Substitutions in a minibinder against Stage III sporulation protein AH

The surface covered by the binder consisted of a short strand of the target, the loops on either side of it, and a neighbouring patch of strand and helix. The target was Stage III sporulation protein AH from Eubacteriales, possibly a single domain of it, and the binder was an 84-residue minibinder. All structures and binding outcomes described here were computed, and none was measured.

Target sequence: MRVLLNEPIGEDYRSLIQFAFDVCDTFLFIKHSQRSYNQSFDKVVRELESDFIYCKEQNQWPGTISVPTAMVYYFHTSEKSKGIIKNITDSLFNWNAPNLPDDLCFLKGDKQWLVNTSHERLCDIITESESELEQLKTINGLIYRIVKK

Starting binder sequence: SELTPEDRIVLDILRDVYEVFKRERGPRERDADNVLRFFAELSAEAAANGGRAAGVDFSRYIFQSSRRLKELIRLVLAEAARQQ

Structure prediction before any mutation:
């Protein structure tokens, strides 16, 4: 089941991040070889270094296929990284060059959970859990719809 | 939705990918999900091989969301169905 979200912004962004950290064990974001991040990428990675798992050159990540490869950075979810991710920006779609890494996404084990393509302003939750769907309803300003698989 | 210039570049590549797909897959496998998976496989080969895989040139392709790719694949499938 795919749950298409309108832009998570402000308190809805922070509530969505809290929810993602409660459900997921891993998050990731992208450094495209063809984009400039000024100093923002290195700063964010440094702040998150205690939760870092690994990075890998990939042509694909949740919701995106690229032929030029990019570096995908993977992190554990923790109380520290939750605080950083909640406060570093005001919208999920701000996870886009040059001011932030691209495409913050969340994994539940090896499964995609929050799939974000910032430059297309497109984000989904992938879930079969009724309790997760009920918890999503508690995020007041967040508008969403269920879409066909 | 309307086709952008970038969409038209991707459509040309998808048409080439679909010709390869048809040679390697049976008629019952010709749905958008299977074509998307095949595209993903060829794109990974192309990323490792200078932008080319199975005679398809991906050099004009950069990146596209899987959702948009699937929409464009449906257009290619519809074109193919009309030509039969």
């Amino acid at each position: 089941m795919r749950v298409l979200l309108n832009e998570p912004i402000g308190e809805d962004y922070r509530s969505l991040i809290q929810f993602a950290f409660d459900v997921c064990d891993t998050f990731l974001f992208i450094k495209h070889s063809q984009r400039s991040y000024n100093q923002s990428f290195d700063k964010v990675v440094r702040e998150l270094e205690s939760d870092f798992i690994y990075c890998k050159e990939q042509n694909q990540w949740p919701g995106t296929i690229s032929v030029p490869t990019a570096m995908v950075y993977y992190f554990h979810t923790s109380e520290k990284s939750k605080g950083i991710i909640k406060n570093i920006t005001d919208s999920l779609f701000n996870w886009n060059a040059p001011n932030l890494p691209d495409d913050l996404c969340f994994l539940k084990g090896d499964k995609q959970w929050l799939v974000n393509t910032s430059h297309e302003r497109l984000c989904d939750i992938i879930t079969e859990s009724e309790s997760e769907l009920e918890q999503l309803k508690t995020i007041n300003g967040l508008i969403y719809r269920i879409v066909k698989k | 939705s309307e086709l952008t210039p970038e969409d038209r570049i991707v459509l040309d590549i998808l048409r080439d990918v679909y010709e390869v797909f048809k040679r390697e897959r049976g008629p019952r496998e010709r749905d958008a999900d299977n074509v998307l998976r095949f595209f993903a496989e060829l794109s990974a080969e192309a990323a490792a091989n200078g932008g080319r895989a199975a005679g398809v040139d991906f050099s004009r392709y950069i990146f596209q969301s899987s959702r948009r790719l699937k929409e464009l694949i449906r257009l290619v499938l519809a074109e193919a169905a009309r030509q039969q």

In the starting design, binder residues 61 to 66 ran alongside target residues G63 to V67, joined to them by backbone hydrogen bonds. F39 in the binder's second helix and L69 in its third rested against target I65, while binder A47 and F58 met target V67. Each candidate was made from the working design, the best one up to that point, and compared with it. All substitutions were in the binder.

A47Q lowered predicted affinity sharply. The alanine had sat against target N59 and V67, and with glutamine there the binder could not be placed reliably on the target. A space suited to a methyl group probably could not take a longer, polar side chain. A47 was retained.

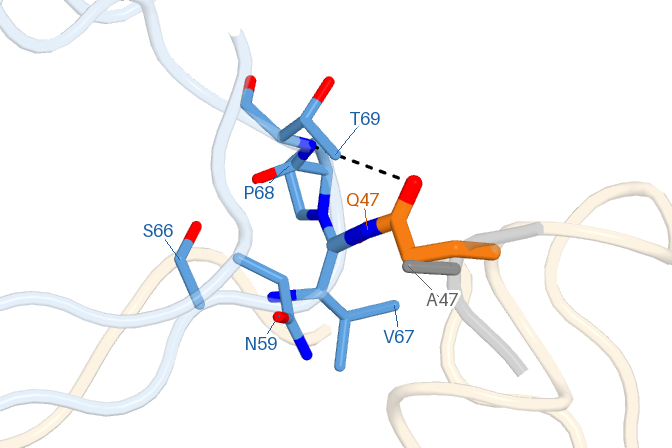
Binder substitution A47Q near target N59, V67 and P68, with the old side chain in gray, the new one in orange and target residues in blue. Dashes in these pictures mark polar contacts in a single prediction; the discussion ignores those that don't recur across predictions.

With S43W, predicted affinity fell steeply. The serine, a helical turn from binder A47, had formed a hydrogen bond to target N59. The candidate gave no dependable bound structure, plausibly because the indole ring was too large for the gap between helix and target, and it was set aside.

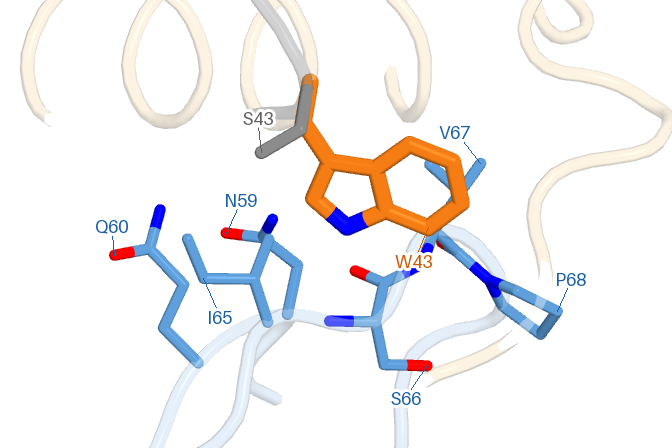
S43W laid onto the earlier design's pose, with target N59, Q60, I65 and V67.

A46V and Y61V together reduced predicted affinity. Binder A46 had only grazed target V67, whereas Y61 had lain along target I65, S66 and V67 and hydrogen-bonded to the I65 backbone. The new binding arrangement was uncertain. Loss of the tyrosine's ring and hydroxyl seemed the likelier cause, but the substitutions were not separated, and neither was kept.

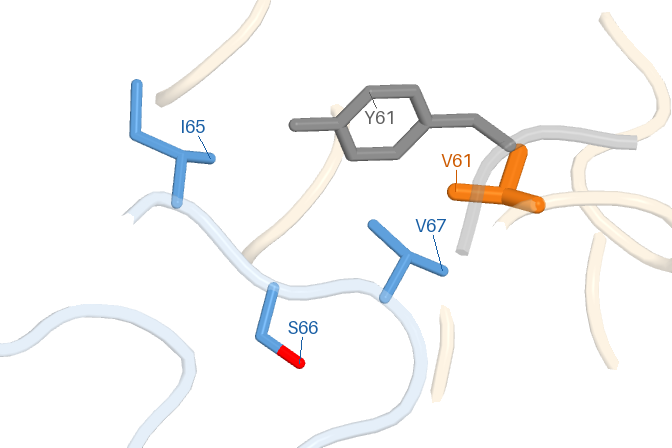
Y61V beside target I65, S66 and V67.

The pairing of S43A with I62R raised predicted affinity greatly and became the working design. Binder A43 gave up the hydrogen bond to target N59 and lay in light contact with target N59, I65, S66 and V67, while binder A46 now settled against V67. R62 preserved the isoleucine's backbone hydrogen bonds to target S66 and V67, and exchanged contact with target P68 for a hydrogen bond to target Q34. A closer fit of the helix, a more suitable polar residue at position 62, or both could have accounted for the gain.

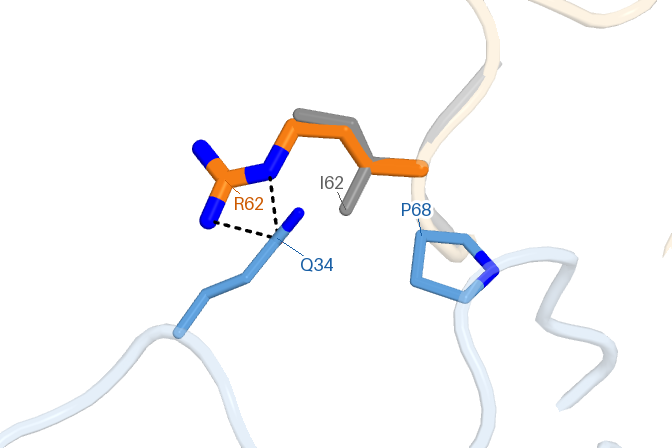
I62R with target Q34 and P68.

L69M brought a large fall in predicted affinity. The leucine had rested on target I65, and the methionine candidate had no trustworthy placement. Since both side chains are hydrophobic, the branched shape of leucine may have mattered, either against the target or in supporting the binder's third helix. Leucine stayed.

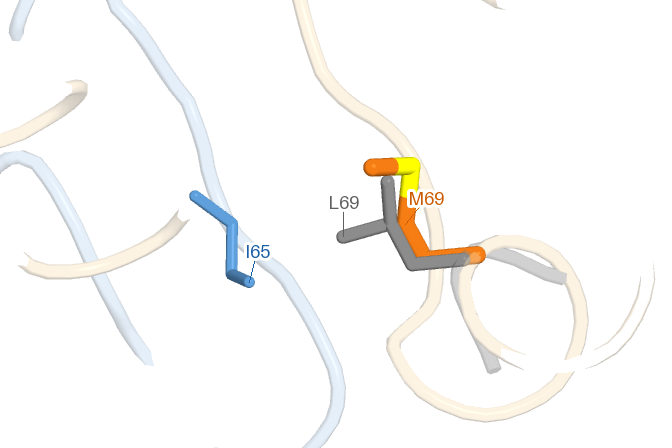
L69M next to target I65.

Predicted affinity fell with F63P, which was not adopted. The phenylalanine had contacted target H32, S66 and H119. Proline still met H32 and S66 and made a backbone hydrogen bond to H119, but neighbouring binder R62 lost its backbone bonds to target S66 and V67. The constrained proline backbone probably disturbed the pairing of the chains.

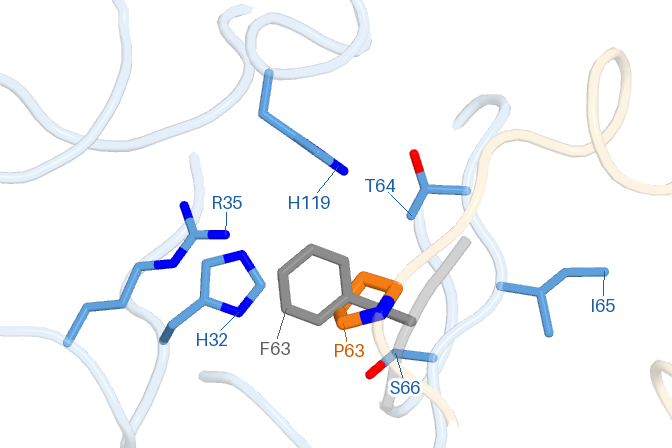
F63P among target H32, S66 and H119.

The candidate carrying L36K showed a steep drop in predicted affinity and was discarded. L36, in the binder's second helix, had only brushed target I65, yet with lysine no bound arrangement could be assigned with confidence. So light a contact hardly explained the result, although a charge may have been poorly tolerated beside the hydrophobic residues around target I65.

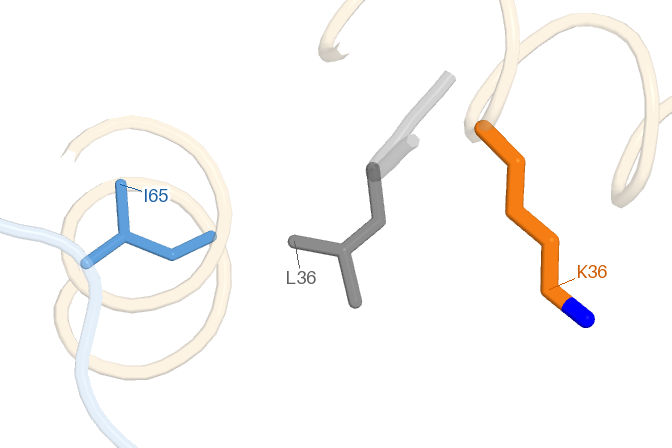
L36K laid onto the earlier design's pose, with target I65.

R62S left predicted affinity about the same. Serine lost the hydrogen bond to target Q34 but maintained the backbone bonds to target S66 and V67. This suggested that the Q34 bond had contributed little to the earlier gain, leaving S43A or the removal of isoleucine as likelier sources. The working design kept R62.

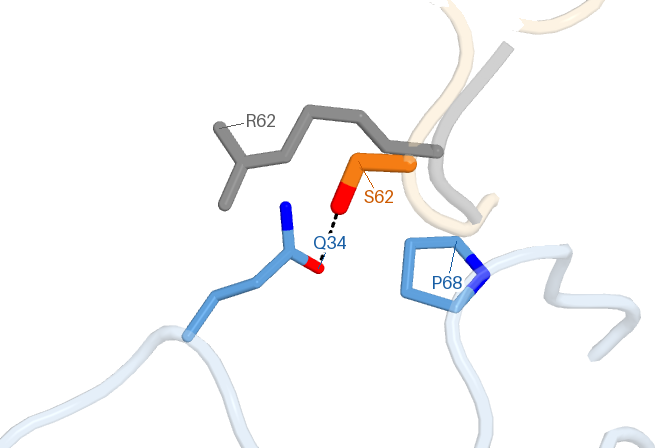
R62S with target Q34 and P68.

F39W cut predicted affinity substantially, and F39 remained. Both aromatic side chains lay against target I65, so the contacts alone did not account for the difference. The larger indole may have fitted poorly among the binder residues surrounding that isoleucine.

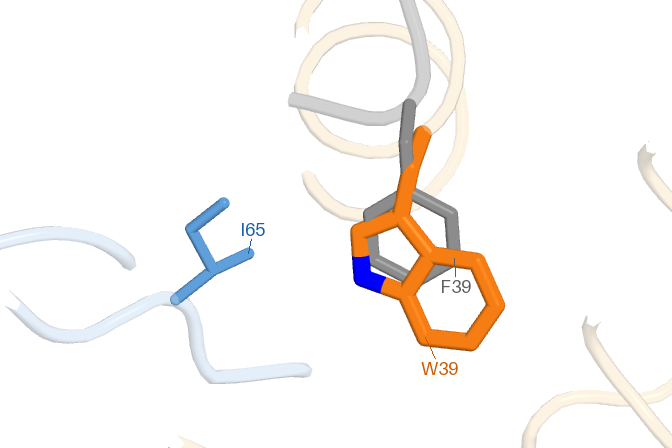
F39W next to target I65.

With F63R, predicted affinity rose sharply, and the substitution was carried forward. Arginine maintained the phenylalanine's contacts with target H32, S66 and H119, reached target T64, and added a hydrogen bond to H119 and a salt bridge to target D102. Its aliphatic stem apparently stood in for the ring while its charged tip found polar partners, outweighing any repulsion from nearby target R35.

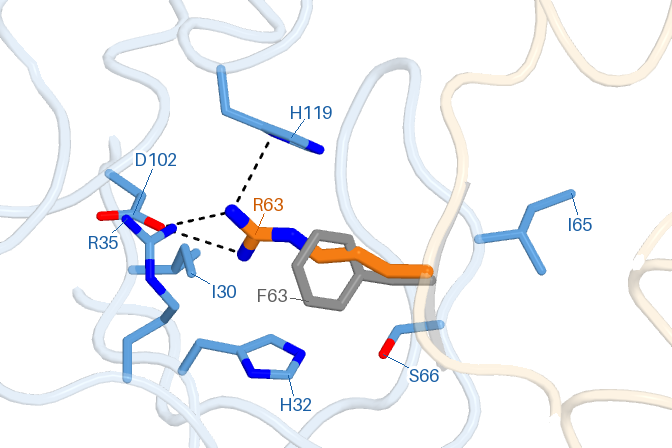
F63R among target H32, R35, S66, D102 and H119.

A43L caused a large loss of predicted affinity and was rejected. Alanine had fitted lightly against target N59, I65, S66 and V67, whereas leucine left the binder without a credible position on the target. Taken with S43W, this pointed to a tight space that admitted serine or alanine but not a bulky side chain.

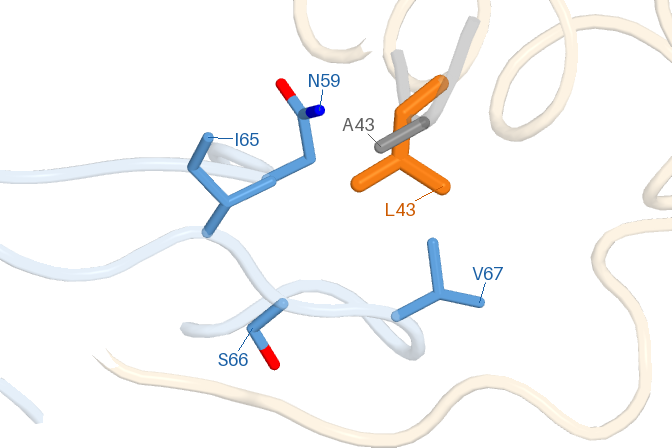
A43L facing target N59, I65, S66 and V67.

When E45R was combined with R63P, predicted affinity dropped far below that of the working design, and neither was retained. Binder position 45 had no consistent target contact with either residue. Proline at 63 removed the salt bridge to target D102, and binder R62 lost its backbone bond to target S66. Binder A40 and A46 also lost their respective contacts with target I65 and V67. The resemblance to F63P implicated the proline, though a contribution from E45R could not be excluded.

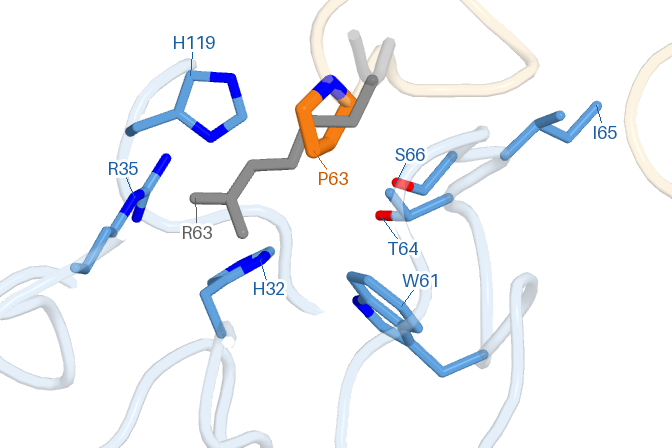
R63P among target H32, R35, T64, S66 and H119.

A40S together with L69Y lowered predicted affinity greatly. Binder A40 had contacted target I65 and made a backbone hydrogen bond to target Q60, but serine only skimmed this region. Y69 still met target I65. Binder A46 lost its contact with target V67, and binder S66 no longer nestled against target G63, although binder R63 gained a salt bridge to target D103. Either enlarged side chain might have shifted the helices out of their close fit, and both substitutions were dropped.

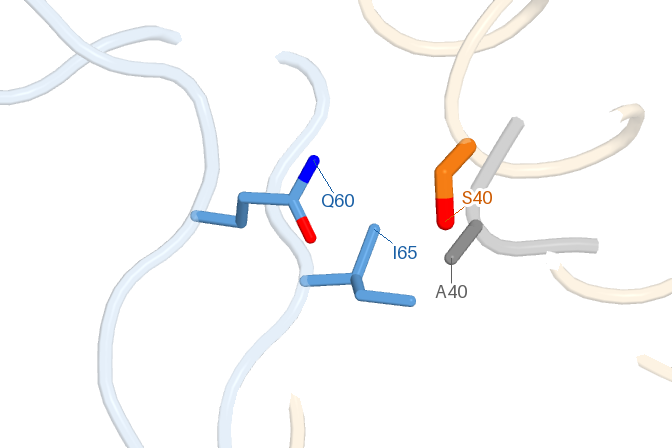
A40S beside target Q60 and I65.

Q64M increased predicted affinity and entered the working design. Glutamine and methionine showed the same backbone hydrogen bonding to target I65, so the contacts offered no explanation. A less polar side chain may simply have suited a strand position close to the hydrophobic part of the interface.

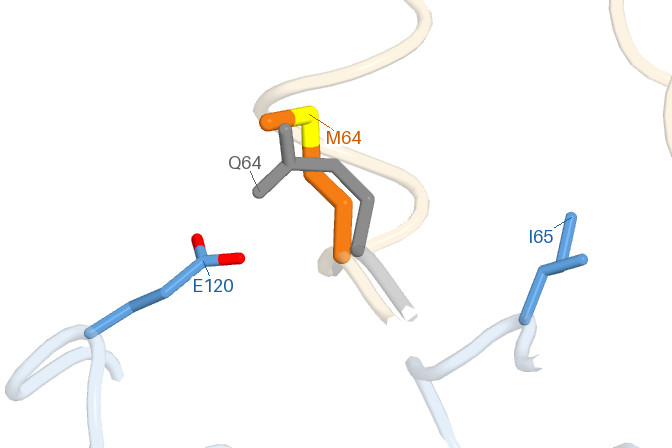
Q64M with target I65 and E120.

Predicted affinity fell a long way with S65R. The serine had contacted target T117 and hydrogen-bonded to target E120 through both backbone and side chain. Arginine formed a hydrogen bond to T117 and a salt bridge to target D124 and lay against target E120 and L122. However, it lost the hydrogen bonds to E120 and approached the positive charge of target R2, while binder R67 lost contact with L122. The new interactions apparently did not make up for the serine's compact fit, and binder S65 was kept.

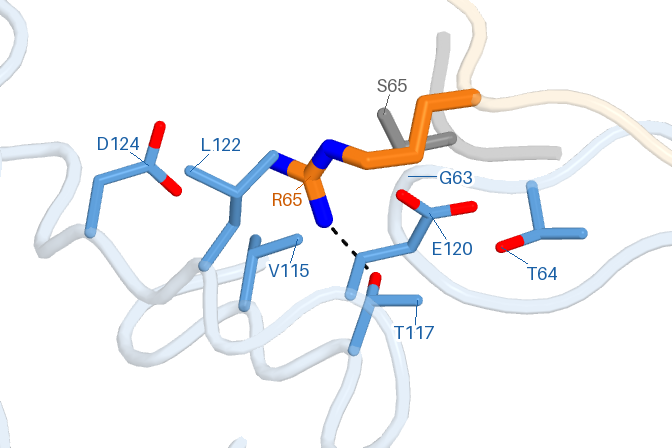
S65R among target T117, E120, L122 and D124.

L36F made no appreciable difference to predicted affinity. Phenylalanine made fuller contact with target I65 than leucine had, without evident benefit. Considered alongside L36K, this suggested that hydrophobic character mattered more here than size. The working design retained L36.

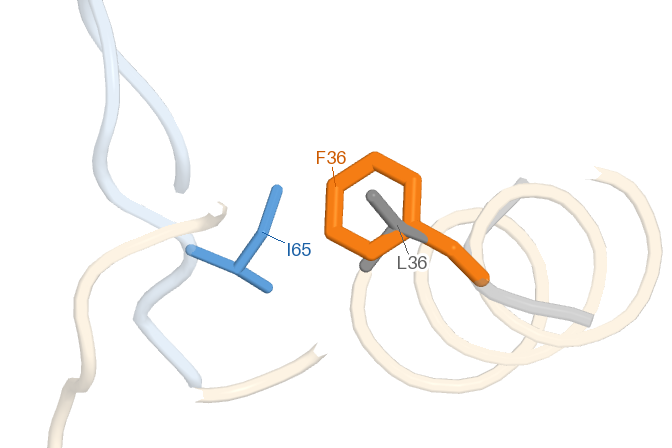
L36F next to target I65.

The best design overall carried S43A, I62R, F63R and Q64M. Its predicted affinity was far above that of the starting design, and its interface was modelled with confidence.

Final binder sequence: SELTPEDRIVLDILRDVYEVFKRERGPRERDADNVLRFFAELAAEAAANGGRAAGVDFSRYRRMSSRRLKELIRLVLAEAARQQ

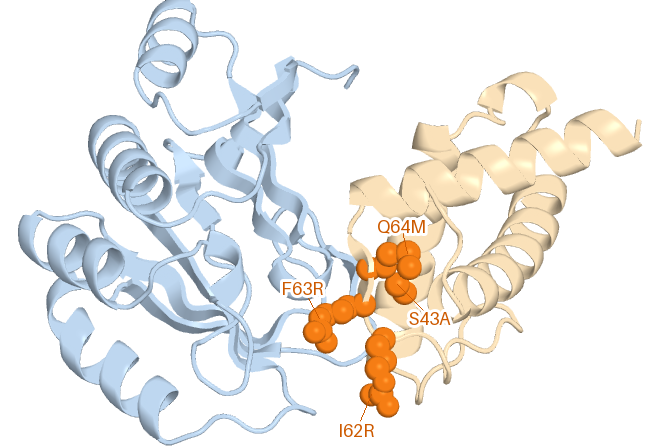
The whole final complex, with the target in pale blue, the binder in pale orange and side chains that differ from the start as orange spheres.

Taken together, the predictions favored a binder whose residues 61 to 66 paired with the backbone of target G63 to V67, with no proline at binder position 63. Arginine was preferred there, beside target H32 and H119, although its salt bridge to target D102 and hydrogen bond to H119 were absent from the final model and so remained uncertain explanations. Binder position 62 accepted arginine or serine, position 64 did better with methionine than glutamine, and position 65 favored a small serine bonded to target E120 over a long arginine.

Around target I65 and V67, the predictions favored closely fitted hydrophobic side chains: phenylalanine at binder position 39, leucine at 69, leucine or phenylalanine at 36, and probably tyrosine at 61. Where the binder's second helix approached target N59 and V67, they favored alanine at 47 and a small residue at 43, alanine in the best design. The changes to avoid were added bulk on that helix face, lysine at binder position 36, and even the seemingly conservative F39W and L69M.